Designing an antibody against the bacterial protein YkoF

A phenylalanine at the end of a helix stands out in an otherwise largely polar patch on our target, a bacterial protein with a putative thiamin/hydroxymethyl pyrimidine-binding YkoF domain.

Target sequence: MLITAQFSIYPLKVENYGDYVYDTVRIVKSFGLDVTVGPTSSVTYGDSELIFKAFNEVMRQFEGKVHFVFVITLSNACPKP

Starting antibody Fv: VH: EVQLVESGGGLVQPGGSLRLSCAASGYSSDAYLMNWVRQAPGKGLEWMGWISNVSGIAIYADSVKGRFTFSLDTSKSTAYLQMNSLRAEDTAVYYCARDDLTRHEEYWGQGTLVTVSS VL: DIQMTQSPSSLSASVGDRVTITCKASQNINSDLAWYQQKPGKAPKALIYSASKLQSGVPYRFSGSGSGTDFTLTISSLQPEDFATYYCQQDYALPYTFGQGTKVEIK

All structures and outcomes here were computed, not measured, and may not reflect real binding. Numbering is sequential along each chain.

Initially, heavy-chain CDR-H2 lay against target Ser30 and Phe31, CDR-H3 followed the same helix back to Asp19, and the light chain met target Asp19, Tyr22 and Lys29. Each design was built from and compared with the best so far, called the reference.

Design 1. With heavy-chain Ser55→Lys and light-chain Asp91→Val, predicted engagement of the target waned sharply. The CDR-H2 serine had hydrogen-bonded to target Ser30's backbone and touched Phe31; lysine found no lasting partner. Light-chain position 91 only grazed the target either way, making the serine's loss the likelier cause.

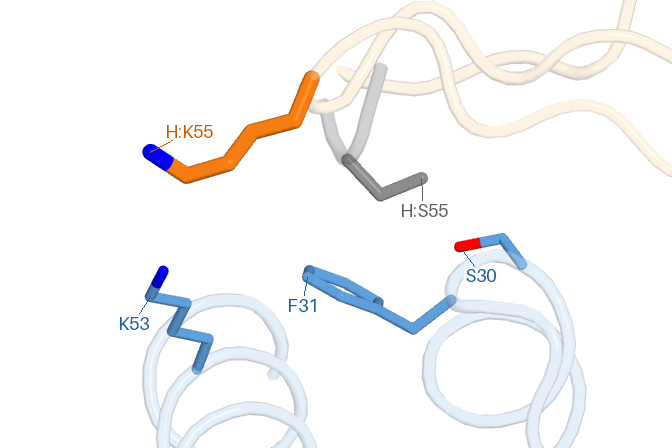
Heavy-chain Ser55→Lys, with the old side chain gray, the new one orange, and target Ser30, Phe31 and Lys53 blue. The close-ups each come from a single predicted structure, whose polar contacts are dashed; a bond that most other predictions lack is treated as absent in the text.

Design 2. After heavy-chain Ser55→Trp and Thr102→Glu, expected affinity fell steeply. The antibody could not be placed reliably, leaving its contacts unknown. Tryptophan may have crowded the serine's spot, while glutamate put a negative charge where the CDR-H3 threonine had touched target Gln61 and acidic Asp23.

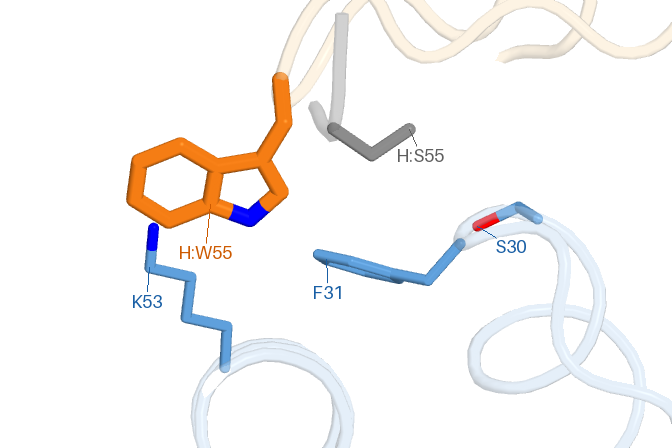
Heavy-chain Ser55→Trp with target Ser30, Phe31 and Lys53.

Design 3. The variant with heavy-chain Leu33→Tyr and Val54→Phe was predicted to bind less tightly than the reference. The antibody shifted: position 33, in CDR-H1, left target Ser30 for Asp23 and Arg26, while position 54 left Phe31 and Glu57 for Asp19, Tyr22 and Asp23. Perhaps the larger rings did not fit the original arrangement.

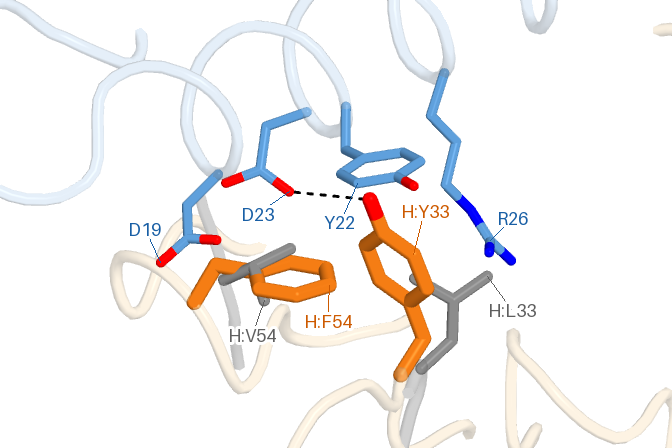
Heavy-chain Leu33→Tyr and Val54→Phe with target Asp19, Tyr22, Asp23 and Arg26, the old binder overlaid on the new pose.

Design 4. With heavy-chain Ser55→Leu and light-chain Tyr92→Phe, modelled engagement dropped sharply, and no trustworthy pose emerged. Leucine has no hydroxyl to bond with target Ser30. The CDR-L3 tyrosine had held target Lys29 through its backbone, which phenylalanine retains, so suspicion again fell on position 55.

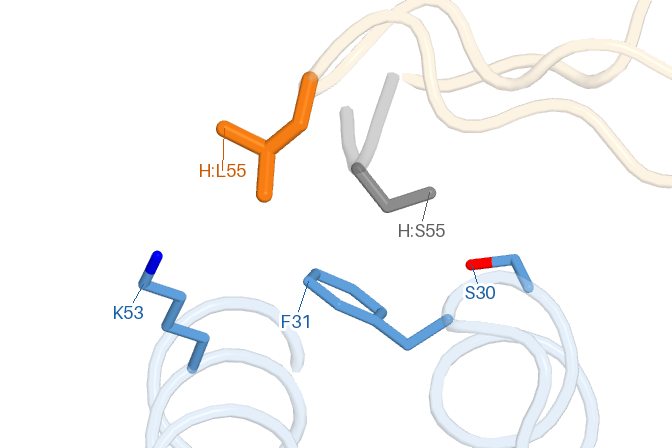
Heavy-chain Ser55→Leu, overlaid on the earlier pose, with target Ser30, Phe31 and Lys53.

Design 5. Following heavy-chain Asp99→Val and Leu101→Phe, both in CDR-H3, predicted affinity roughly stayed put. Valine gave up a salt bridge to target Arg26. Where leucine had touched target Arg26 and Ile27, phenylalanine spread across Ile27, Ser30, Phe31 and Glu57. Gains and losses may have cancelled, and neither swap was kept.

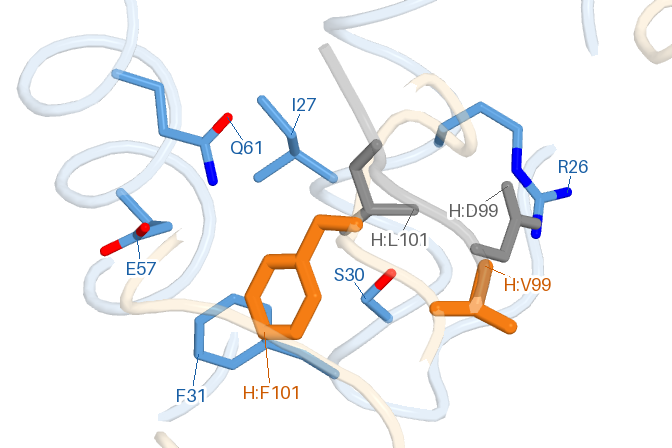
Heavy-chain Asp99→Val and Leu101→Phe with target Arg26, Ile27, Ser30, Phe31 and Glu57.

Design 6. The heavy-chain Ser52→Gln and Leu101→Gln variant was expected to bind far less tightly than the reference. Gln52 still touched target Ser30, and Gln101 traded leucine's packing for hydrogen bonds to target Ser30 and Gln61. Heavy-chain Ser55, however, lost its bond to the target backbone, and the new polar contacts apparently did not compensate.

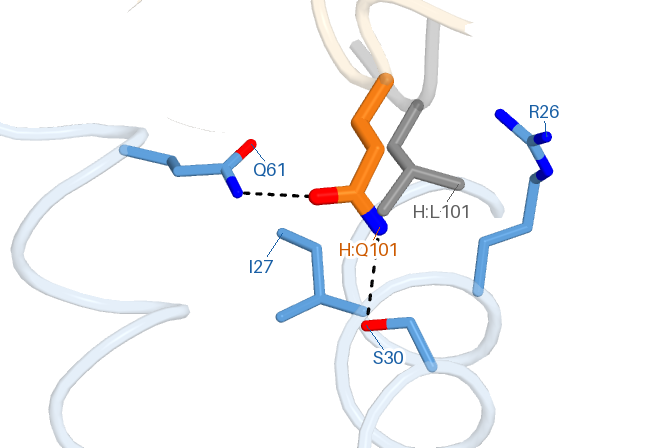
Heavy-chain Leu101→Gln with target Arg26, Ile27, Ser30 and Gln61.

Design 7. With heavy-chain Asp30→Thr and Leu101→Tyr, computed engagement weakened greatly. The CDR-H1 aspartate had only brushed target Arg60 and Gln61, whereas the leucine had rested on Arg26 and Ile27. Tyrosine's polar-tipped ring may have fitted poorly there, but no dependable structure was available to show it.

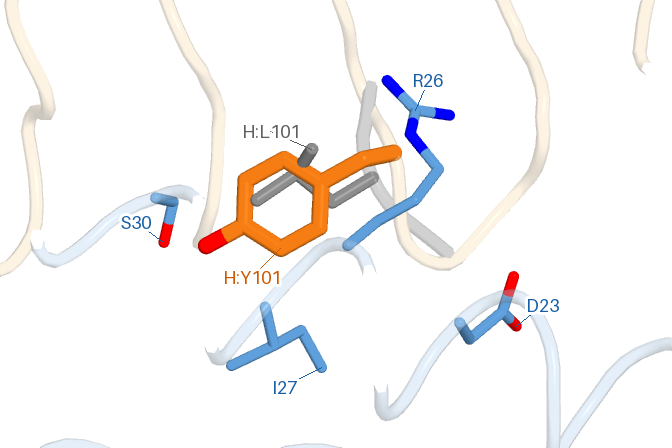
Heavy-chain Leu101→Tyr, overlaid on the earlier pose, with target Asp23, Arg26, Ile27 and Ser30.

Design 8. After light-chain Tyr49→Glu and Ser50→Leu, expected affinity plunged, and the antibody's placement became uncertain. The framework tyrosine and CDR-L2 serine had both leaned on target Tyr22. Losing an aromatic partner, adding bulk, or bringing an acid toward target Asp19 could each have contributed.

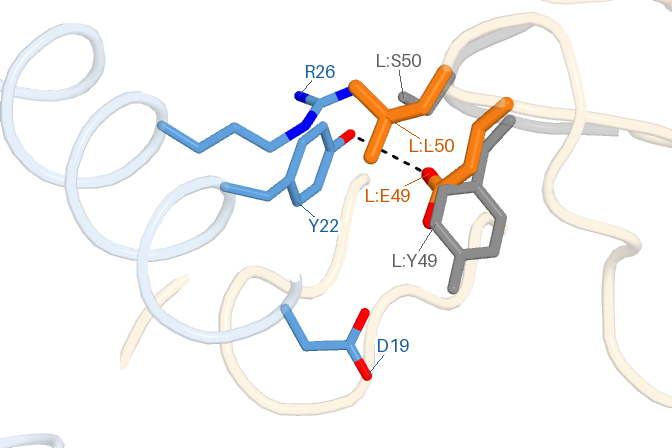
Light-chain Tyr49→Glu and Ser50→Leu with target Asp19, Tyr22 and Arg26.

Design 9. The heavy-chain Asn53→Ser and His104→Arg variant was predicted to bind more tightly, and became the reference. The CDR-H3 histidine had hydrogen-bonded to target Asp23; arginine, longer and positively charged, formed salt bridges with Asp19 and Asp23 while staying against Tyr22. Position 53 had no stable contact before or after, so arginine seemed the likelier contributor, although neighbouring heavy-chain Ser52 also gained a hydrogen bond to target Ser30's backbone.

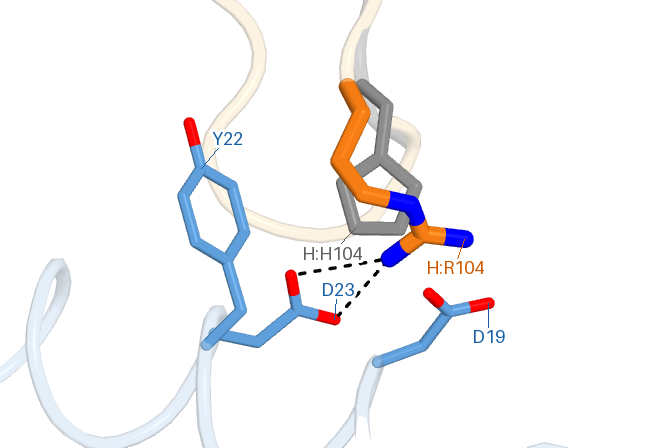
Heavy-chain His104→Arg with target Asp19, Tyr22 and Asp23.

Design 10. With heavy-chain Ser52→Arg and Leu101→Phe, modelled engagement fell sharply. Arginine gained a salt bridge to target Glu57, and phenylalanine reached beyond Arg26 to Ile27, Ser30 and Gln61. But the antibody shifted, pulling heavy-chain Val54 off target Phe31 and Glu57 and bringing heavy-chain Arg103 near the target's like-charged Arg26. Since Phe101 was tolerated in design 5, bulk at position 52 was the stronger suspect.

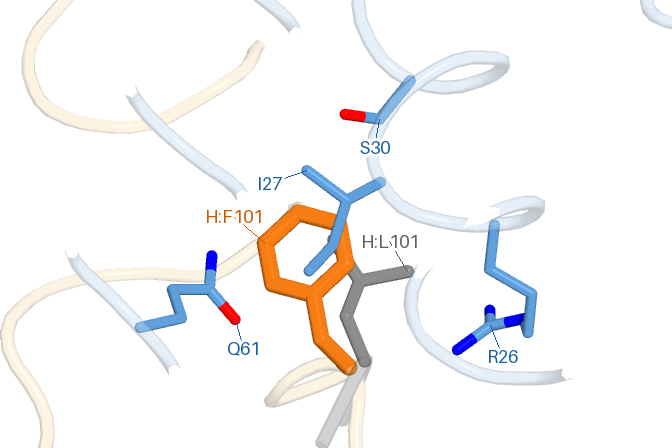
Heavy-chain Leu101→Phe with target Arg26, Ile27, Ser30 and Gln61.

Design 11. Following heavy-chain Val54→Ile and Arg104→His, predicted affinity decreased. Isoleucine kept valine's contacts and added target Ser30. Histidine recovered its hydrogen bond to target Asp23, but the salt bridges to Asp19 and Asp23 vanished, supporting the idea that this acidic patch preferred a positive charge.

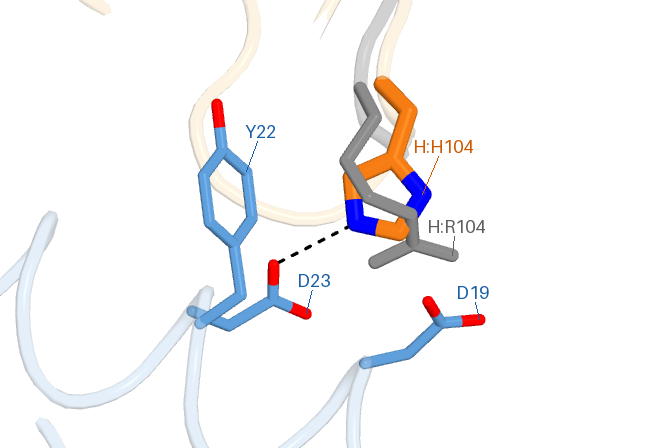
Heavy-chain Arg104→His with target Asp19, Tyr22 and Asp23.

Design 12. The light-chain Lys53→Arg and Tyr92→Arg variant was expected to bind more tightly than the reference, and replaced it. In CDR-L2, Arg53 preserved lysine's salt bridge to target Asp19 and added packing against Tyr22. Arg92 exchanged a backbone hydrogen bond to target Lys29 for a salt bridge to Asp34. Together, these gains apparently outweighed placing a positive charge near Lys29.

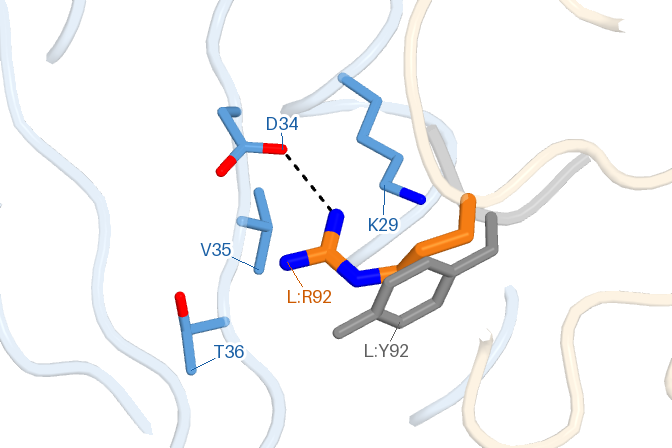
Light-chain Tyr92→Arg with target Lys29, Asp34, Val35 and Thr36.

Design 13. With heavy-chain Val54→Pro and light-chain Pro95→Glu, predicted engagement intensified, and both swaps joined the reference. Like valine, the new proline touched target Phe31 and Glu57, while position 95 still had no lasting partner, so their own contacts did not explain the gain. The loops may have settled differently: light-chain Arg92 and Leu94 picked up contacts with target Lys29 as light-chain Asp32 lost its salt bridge there, and heavy-chain Ile57 reached target Leu50.

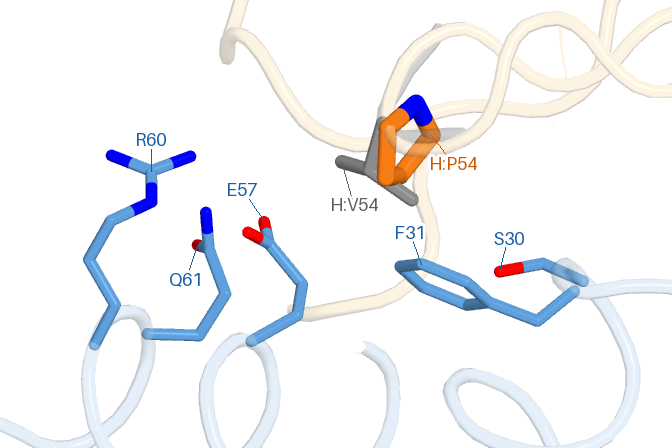
Heavy-chain Val54→Pro with target Ser30, Phe31, Glu57, Arg60 and Gln61.

Design 14. After heavy-chain Ser52→Thr and Pro54→Leu, computed affinity declined. Both positions kept their packing partners, but heavy-chain residues 52 and 55 stopped hydrogen-bonding to target Ser30's backbone, and heavy-chain Ile57 left target Leu50. Even modest extra bulk, or the loss of proline's rigidity, may have disturbed the loop.

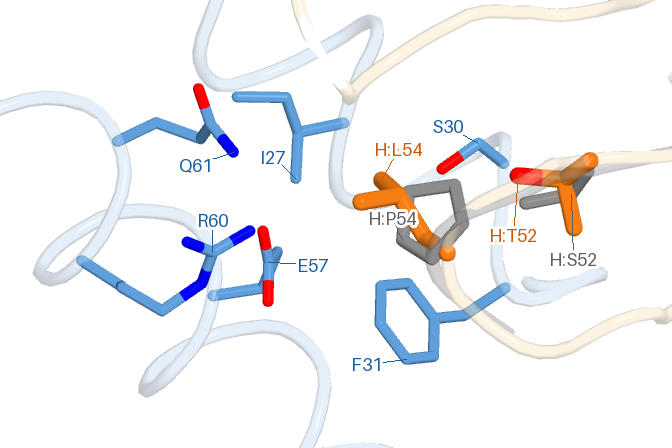
Heavy-chain Ser52→Thr and Pro54→Leu with target Ile27, Ser30, Phe31 and Glu57.

Design 15. The heavy-chain Pro54→Arg and Leu101→Tyr variant was predicted to bind far less tightly than the reference. The antibody adopted a different pose, with position 54 moving from target Phe31 and Glu57 to Asp19, and position 101 from target Arg26 to Tyr22. Either larger side chain could have displaced it.

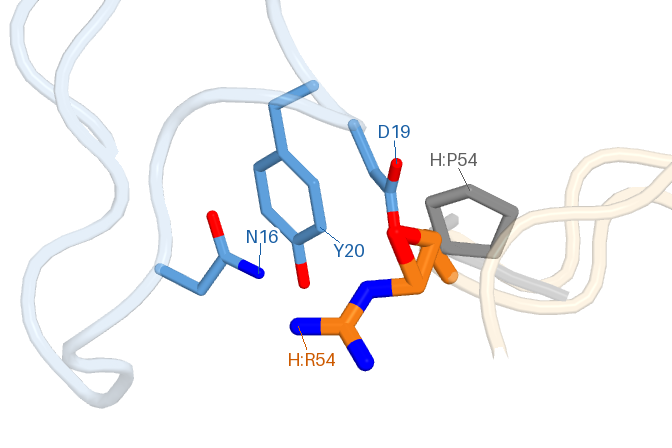
Heavy-chain Pro54→Arg with target Asn16, Asp19 and Tyr20, the old binder overlaid on the new pose.

Design 13 was the best overall, with far better predicted binding than the start. It carried heavy-chain Asn53→Ser, Val54→Pro and His104→Arg, plus light-chain Lys53→Arg, Tyr92→Arg and Pro95→Glu.

Final sequence: VH: EVQLVESGGGLVQPGGSLRLSCAASGYSSDAYLMNWVRQAPGKGLEWMGWISSPSGIAIYADSVKGRFTFSLDTSKSTAYLQMNSLRAEDTAVYYCARDDLTRREEYWGQGTLVTVSS VL: DIQMTQSPSSLSASVGDRVTITCKASQNINSDLAWYQQKPGKAPKALIYSASRLQSGVPYRFSGSGSGTDFTLTISSLQPEDFATYYCQQDRALEYTFGQGTKVEIK

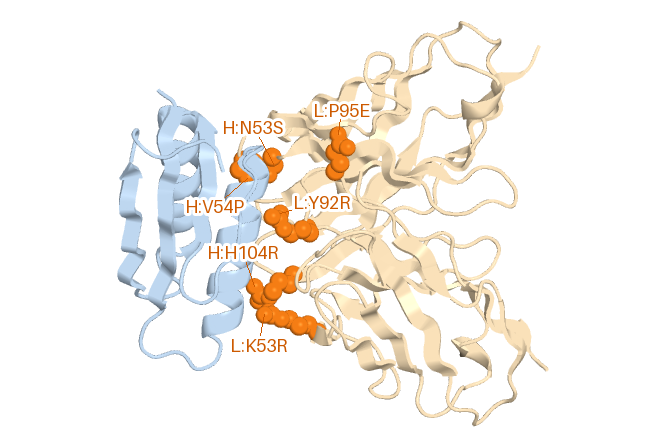
The final complex, with the target pale blue, the binder pale orange and side chains changed from the start as orange spheres.

What did this target want? Swaps came in pairs, so lessons about single positions remain inferences. The predictions favored a compact heavy-chain CDR-H2, with serines at 52 and 55 bonding to target Ser30's backbone and Pro54 and Ile57 against target Phe31. They also favored arginines facing the target's acids: heavy-chain 104 at Asp19 and Asp23, light-chain 53 at Asp19, and light-chain 92 at Asp34. Heavy-chain Asp99 and Leu101 gave target Arg26 an opposite charge and a nonpolar neighbour, while light-chain Tyr49 and Ser50 offered target Tyr22 a ring and a small side chain.

The predictions argued against enlarging heavy-chain 52 or 55, putting large side chains at heavy-chain 54, using glutamine or tyrosine at heavy-chain 101, and replacing light-chain 49 and 50 with an acid and a bulkier residue.